The target is the HIRAN domain-containing protein from Sodaliphilus pleomorphus.

Target sequence: MIAKKLYYTDCHLAGRKYYDADEVWEKLKVGTLLHLEWDSSNTHDDNAVAVFYIDPDVTGDDGRYMLGYLPCSHNEVVAALLKMGWTQVMECRISKLDADAHPEAQVRLTLRIKRNGAREK

Starting binder sequence: NKKLTAAELAEEEKRKKLAKAIRHVSNSKNLYKQSIENLDETKREAREIYKSGKYTEEEKEEMDDAVEEAKFTRFLFKLIFEDAQKELKEVEQ

Predicted complex (target, then binder):
């Protein structure tokens, strides 16, 4: 791609040891697509963005696993988009996995704005 | 040091919320400005390649997609910047 990506960043997955990543660890790989949801109930950060893995082989809520949060240093733009209803324009993928690292360093993520072909929210 | 009273804690929370809104406007303004510059640069690069006449169909499609991606990114950052300005105005009231 010859054009620069305007919003592209890399961050860690925060708080993952308190959630369900261990239940699906064997399914998580570099490049795995993750799903983002604004957590309007978080009293400490109104920009809190929850990160989920959705198992494509399982139908319904049973295949949805909470992995952690975006760190507060990287959630402002994402939260703004999600709050406005642009839920399909932010791509989140795993960029690094290191099971032997400190829990806050075990999973790294990339965040990228990706053009929606249908321009859907 | 001294413990803060309930009134002092409430005032500090208001100050933090205002500072956060100001920072959000500043950050989103910078991103919007960068998205405009990126779109202009992308269009300029595309025009130079098309003018040269030396490109494959795949290269043309990549350039067209890059221009459309830059347009969409600028559109999103305009919305974010305008929403940040609205949030700041509400906090200041």
């Amino acid at each position: 791609m010859i054009a620069k990506k305007l919003y592209y960043t890399d961050c860690h997955l925060a708080g993952r040891k308190y959630y369900d990543a261990d239940e699906v660890w064997e399914k998580l790989k570099v490049g795995t697509l993750l799903h983002l949801e604004w957590d309007s109930s978080n009293t400490h950060d109104d920009n809190a963005v929850a990160v989920f893995y959705i198992d494509p082989d399982v139908t319904g809520d049973d295949g949805r696993y909470m992995l952690g949060y975006l760190p507060c240093s990287h959630n402002e733009v994402v939260a703004a988009l999600l709050k406005m209803g642009w839920t399909q324009v932010m791509e989140c993928r795993i960029s690094k996995l290191d099971a032997d690292a400190h829990p806050e360093a075990q999973v790294r993520l990339t965040l990228r704005i990706k053009r929606n072909g249908a321009r859907e929210k | 040091n001294k413990k803060l009273t309930a009134a002092e804690l409430a005032e500090e929370e208001k100050r933090k919320k205002l500072a956060k809104a100001i920072r959000h406007v500043s950050n989103s303004k910078n991103l919007y400005k960068q998205s405009i510059e990126n779109l202009d640069e992308t269009k300029r690069e595309a025009r130079e390649i098309y003018k040269s006449g030396k490109y494959t169909e795949e290269e043309k499609e990549e350039m067209d997609d890059a221009v459309e991606e830059a347009k969409f990114t600028r559109f999103l950052f305009k919305l974010i910047f305008e929403d940040a300005q609205k949030e700041l105005k509400e906090v200041e009231q």

Every structure and binding outcome described here comes from a model, and none has been measured.

The first step is F75I, in the binder's second helix, and the predicted interaction loses much of its strength. F75 rests against the target's W86, whereas isoleucine finds no lasting contact, probably because it lacks the ring's reach and broad face. The starting design remains the parent sequence, which is replaced only when a variant improves on it.

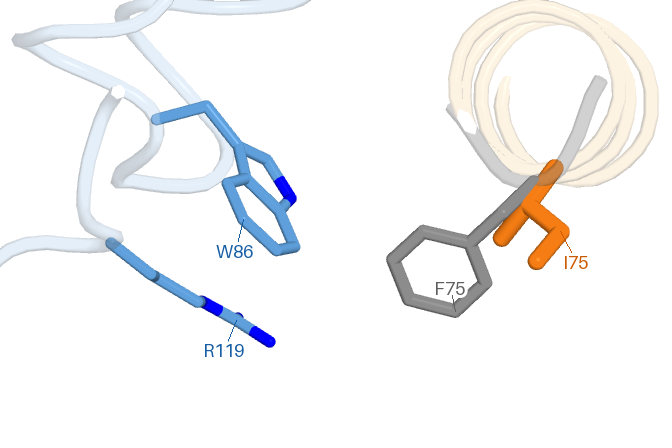
F75I beside target W86 and R119, with the old side chain in gray, the new one in orange and target residues in blue. Only one of the repeated predictions is pictured each time, with dashes for its possible hydrogen bonds; the text follows the consensus of the predictions, so the two can differ.

D65P, in the same helix, is modelled as about as effective a binder as the parent sequence. The salt bridge to target R115 goes, while binder E45 and A66 pick up target I2. Either the bridge is worth little or the new packing offsets it, and the edit is not kept.

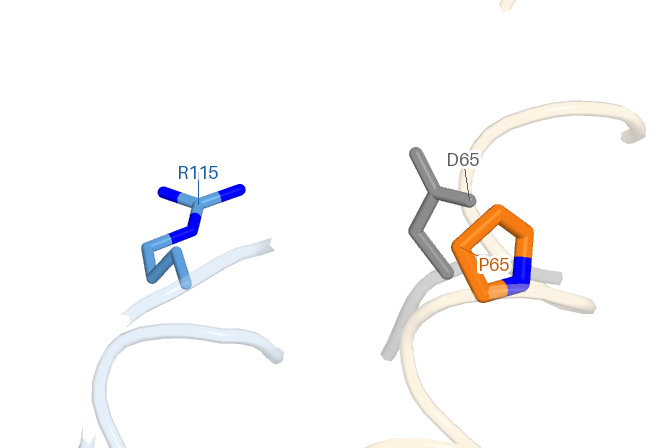
D65P with the target's R115.

With I80F, predicted affinity drops sharply. I80, further along helix 2, lies against A80 and L81 of a target helix. The variant cannot be placed reliably on the target, so it is only an inference that the ring is too bulky for this spot.

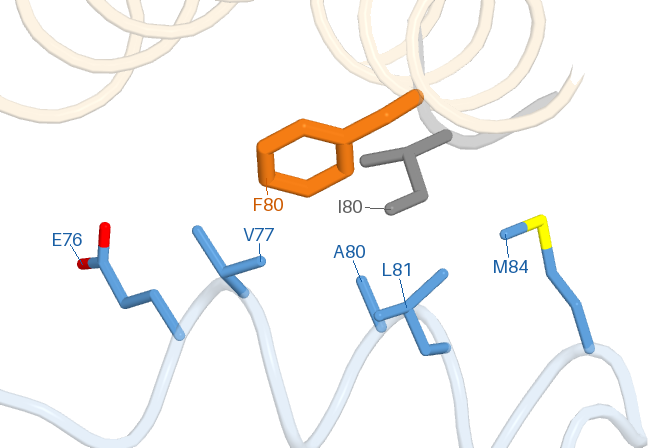
I80F facing target E76, V77, A80, L81 and M84.

Against the parent sequence, L76M is expected to be much the weaker binder. L76, on helix 2, nestles among the target's L81, W86, V89 and I113, and with methionine no dependable binding mode emerges. A branched leucine may fill this hydrophobic patch better than a flexible, linear chain.

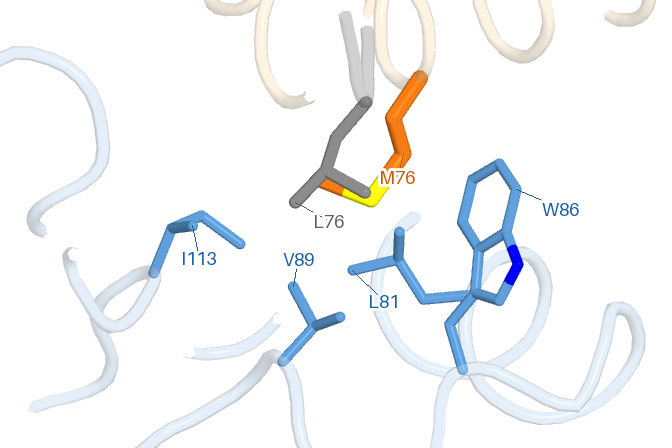
L76M among target L81, W86, V89 and I113.

The modelled consequence of T73N, also in helix 2, is a gain in binding. Asparagine keeps threonine's contact with target L6 and adds a hydrogen bond to the backbone of Y7, plausibly because its amide can reach that loop's main chain. The binder also shifts: its N38 now packs and hydrogen-bonds with target K5, while its N27 lets go of target E76 and its S35 and F77 leave target L6. T73N enters the parent sequence.

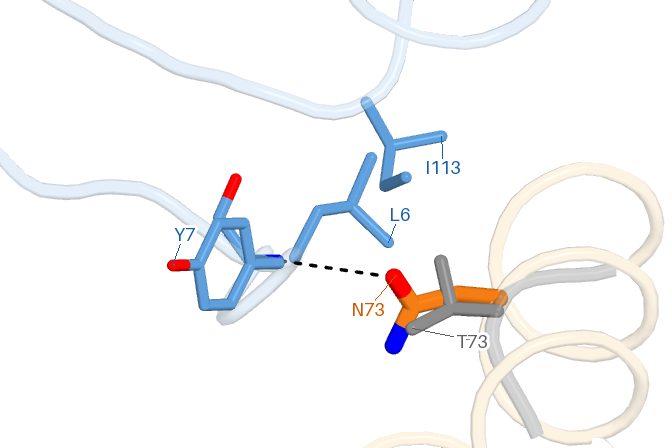
T73N with target L6, Y7 and I113.

If the binder then takes F72M, the complex is predicted to be far less stable. F72, next door on helix 2, touches the target's W86, V89 and R119. Methionine holds W86 and R119 but misses V89, suggesting that hydrophobicity alone cannot replace the ring.

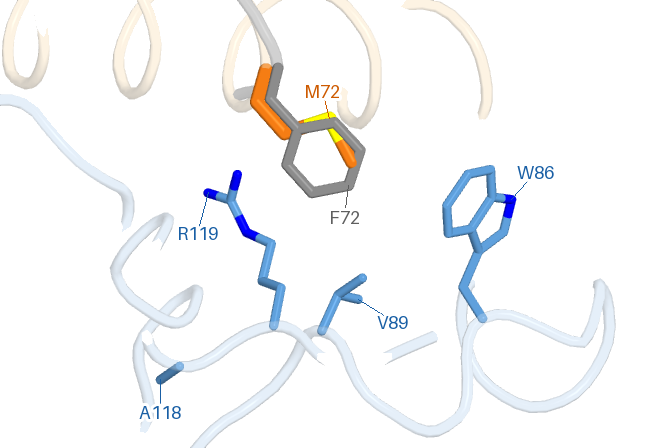
F72M near target W86, V89, A118 and R119.

N73F greatly weakens the computed interaction. Phenylalanine cannot make the side-chain hydrogen bond to target Y7, and it leaves L6 for I113 and R115. The binder moves, and its N38 loses target K5. New contacts from helix 1, including a hydrogen bond from Q34 to that same Y7 backbone, apparently do not compensate.

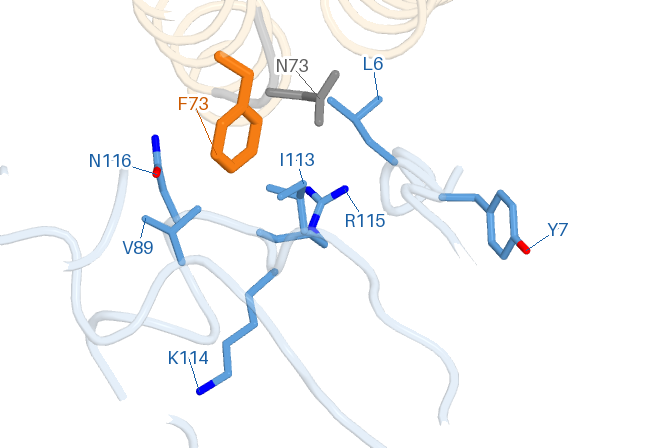
N73F amid target L6, Y7, I113 and R115.

F75R makes a much weaker predicted binder than the parent sequence. It puts a charge where a ring lay against target W86, and the model finds no convincing arrangement for the complex. Taken with F75I, this suggests that W86 prefers an aromatic neighbour here.

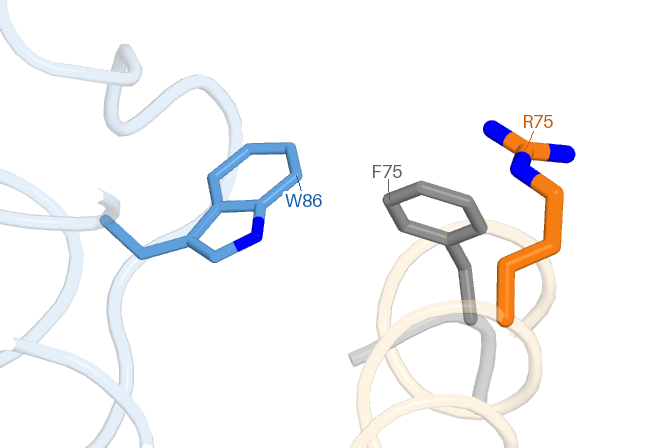
F75R next to the target's W86.

For F72V, computed affinity is steeply down. Valine reaches only target A118, giving up the ring's contacts with W86, V89 and R119. As with methionine, an aliphatic side chain seems unable to cover this surface.

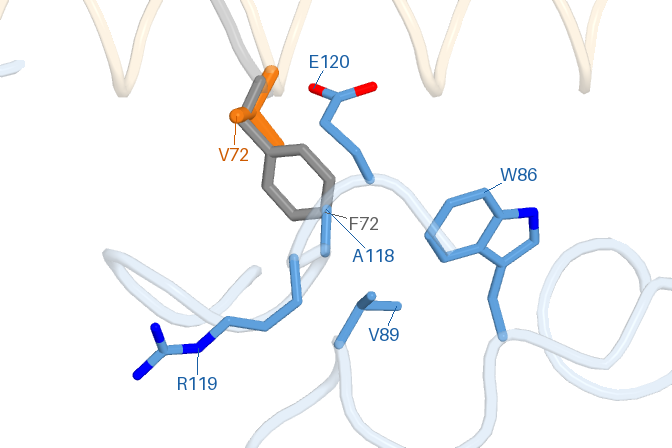
F72V with target W86, V89, A118, R119 and E120.

F77M, in helix 2, is expected to bind more strongly than the parent sequence. Phenylalanine touched target Y7 and V77; methionine keeps only Y7, and the binder's I80 now meets target V77. A slimmer, more pliable side chain may let its neighbour settle in. The edit is carried forward alongside T73N.

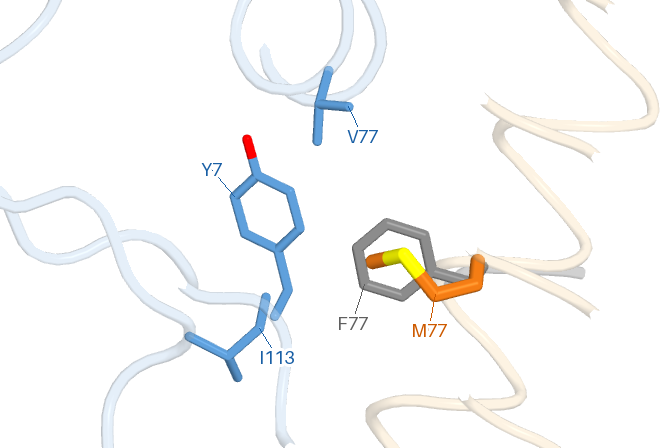
F77M beside target Y7, V77 and I113.

Tried on this new parent sequence, L76M brings a large loss in modelled binding. Methionine retains target W86 and I113 but loses L81 and V89. Nearby, binder F72 trades target R119 for I113, binder E69 loses its hydrogen bond to target N116, and binder I80 leaves target V77. Leucine's shape appears to help seat this whole stretch of helix.

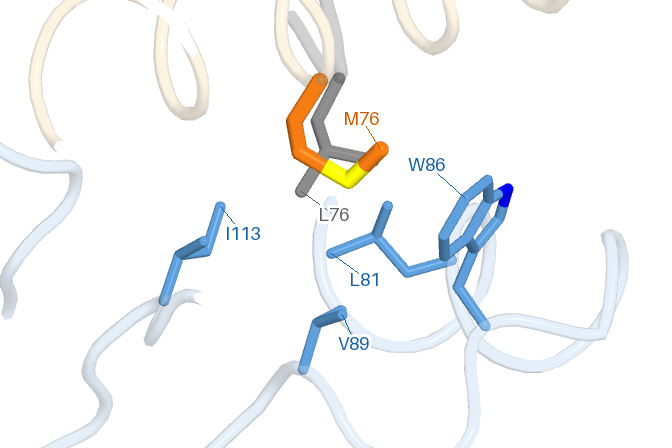
L76M surrounded by target L81, W86, V89 and I113.

With E69M in helix 2, the predicted complex is about as stable as before. Methionine stays against target R115 and exchanges the hydrogen bond to the N116 backbone for packing with L6 and R119, while binder D65 gains a salt bridge to that R119. The changes may simply cancel, and E69 stays.

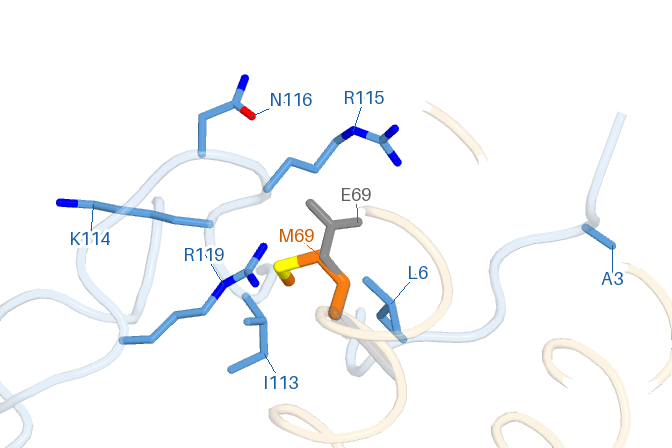
E69M with target L6, R115, N116 and R119.

E41W, in helix 1, leaves the computed interaction at roughly its existing strength. Glutamate only grazed target K5, and tryptophan lies against K4, but binder E45 loses target I2 and binder I80 loses target V77. The extra bulk brings no evident net benefit and is not retained.

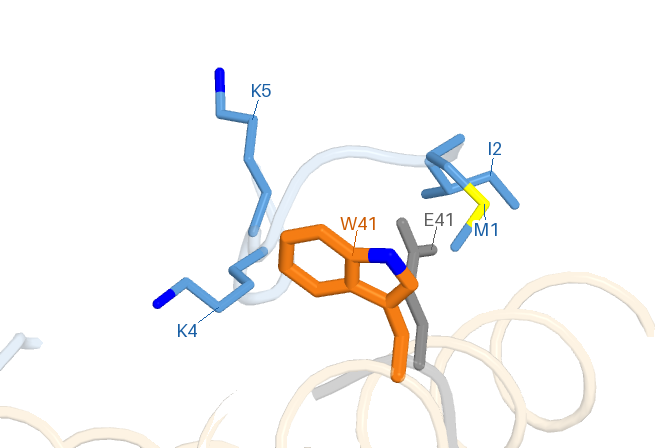
E41W near target M1, I2, K4 and K5.

L31F/F72N/L79I is modelled as a far weaker binder than the parent sequence. On helix 1, F31 keeps target Y7 and adds V77. On helix 2, however, N72 and I79 make no persistent contact, where both predecessors touched target W86 and its neighbours. The binder repositions, gaining helix 1 contacts with target S73 and V77 while its N73 loses target L6 and Y7. Removing the F72 ring is a plausible cause, though the edits cannot be separated.

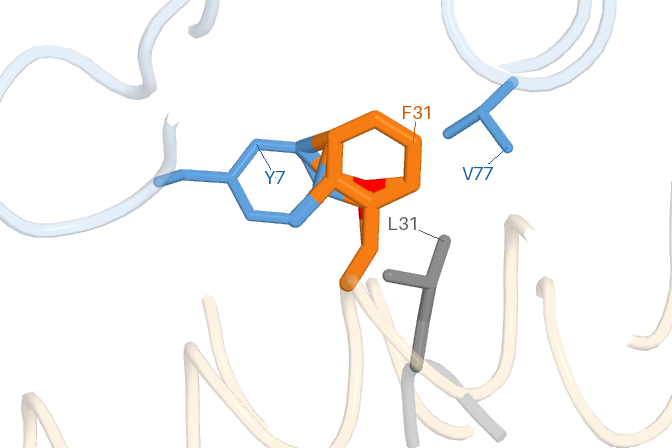
L31F with target Y7 and V77.

With H24F/I80V/D83A, predicted affinity goes up. On helix 1, F24 still lies against target E76, without histidine's hydrogen bond. On helix 2, V80 keeps isoleucine's contacts with target V77, A80 and L81, and A83 brushes target A80, where aspartate brushed M84 too. Less bulk and charge may suit this nonpolar face, but the contacts do not clearly explain the gain or single out an edit. All three join the parent sequence.

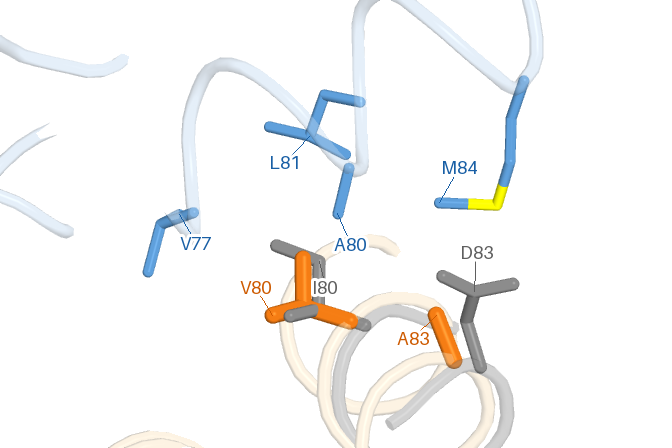
I80V/D83A opposite target V77, A80, L81 and M84.

Compared with that parent sequence, N38Y/N73S/V80W is expected to bind far more weakly. It replaces the binder's partners for target K5, for L6 and Y7, and for V77, A80 and L81, and no trustworthy placement results. Crowding by tryptophan would agree with I80F, but any of the edits could contribute.

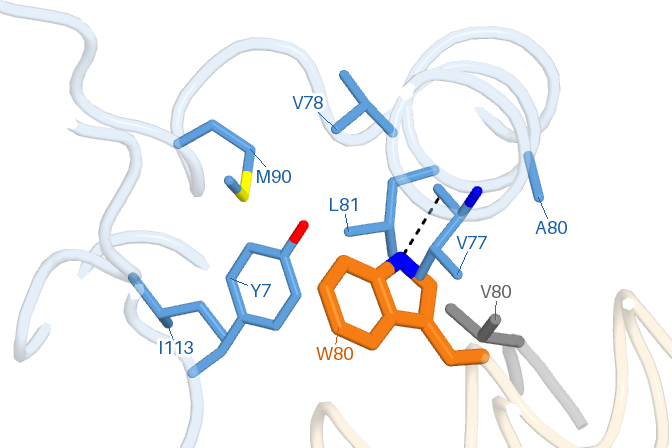
V80W with target Y7, V77, A80, L81 and I113.

F72W makes little difference to modelled complex formation. Tryptophan covers target W86, V89 and R119 as phenylalanine did, although binder L76 loses target W86 and binder E45 loses target I2. This supports the idea that the site needs an aromatic ring, with no reward for a larger one. The parent sequence keeps F72.

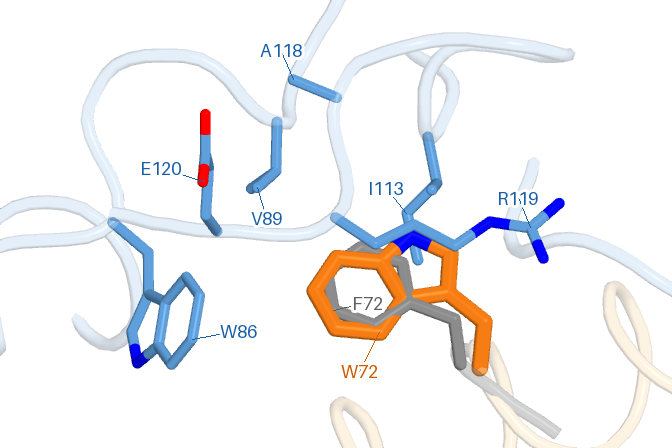
F72W among target W86, V89, I113 and R119.

Should the binder acquire F24L/F72L/N73I, the complex is computed to be much less stable. L24 still meets target E76, but L72 abandons the ring's site for target I113 and A118, and I73 touches target L6 without bonding to Y7. As the binder shifts, its L31 and M77 also lose target Y7, and its E87 nears the like charge of target D46, although its D65 gains a salt bridge to target R115. The losses at 72 and 73 echo earlier steps, but neither is isolated here.

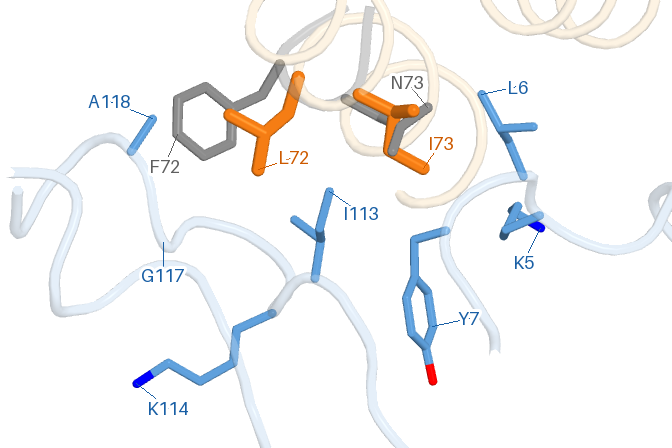
F72L/N73I with target L6, Y7, I113 and A118.

K20M/N38K/E68H costs the predicted interaction much of its strength. On helix 1, M20 gives up lysine's salt bridge to target D45 and merely skims E76, while K38 moves from target K5 to K4, packing there and bonding to its backbone. On helix 2, H68 is as marginal near target R119 as glutamate was. The lost salt bridge may matter, as may a positive charge beside the target's lysines, but this step cannot tell them apart.

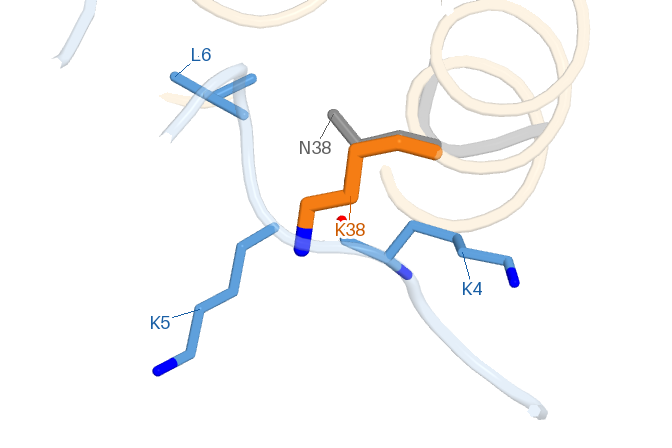
N38K beside target K4, K5 and L6.

The best design overall carries H24F/T73N/F77M/I80V/D83A. It has a confidently modelled interface and is predicted to bind far better than the starting design.

Final binder sequence: NKKLTAAELAEEEKRKKLAKAIRFVSNSKNLYKQSIENLDETKREAREIYKSGKYTEEEKEEMDDAVEEAKFNRFLMKLVFEAAQKELKEVEQ

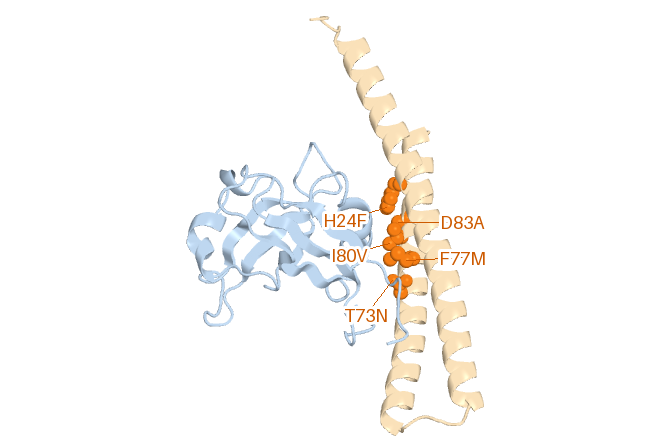
The whole final complex, with the target in pale blue, the binder in pale orange and the side chains that differ from the start as orange spheres.

For this target, the predictions favor a helix that lays closely fitted hydrophobic side chains across the target's L81, W86, V89 and I113. On the binder, that means phenylalanine or tryptophan at 72, phenylalanine at 75 and leucine at 76, with L79 alongside, against target M84 and W86. Binder position 73 does best as asparagine, hydrogen-bonded to the target's Y7 backbone, and 77 does better as methionine than as phenylalanine. Position 80 suits a compact branched residue, with valine favored in the company of F24 and A83. The helix 1 contacts from K20 to target D45 and from N38 to target K5 look worth keeping, though the evidence comes only from combined edits.

The predictions disfavor nonaromatic residues at binder positions 72 and 75, methionine at 76, hydrophobic replacements at 73 and large rings at 80. They are largely indifferent to the edits tried at 41, 65 and 69.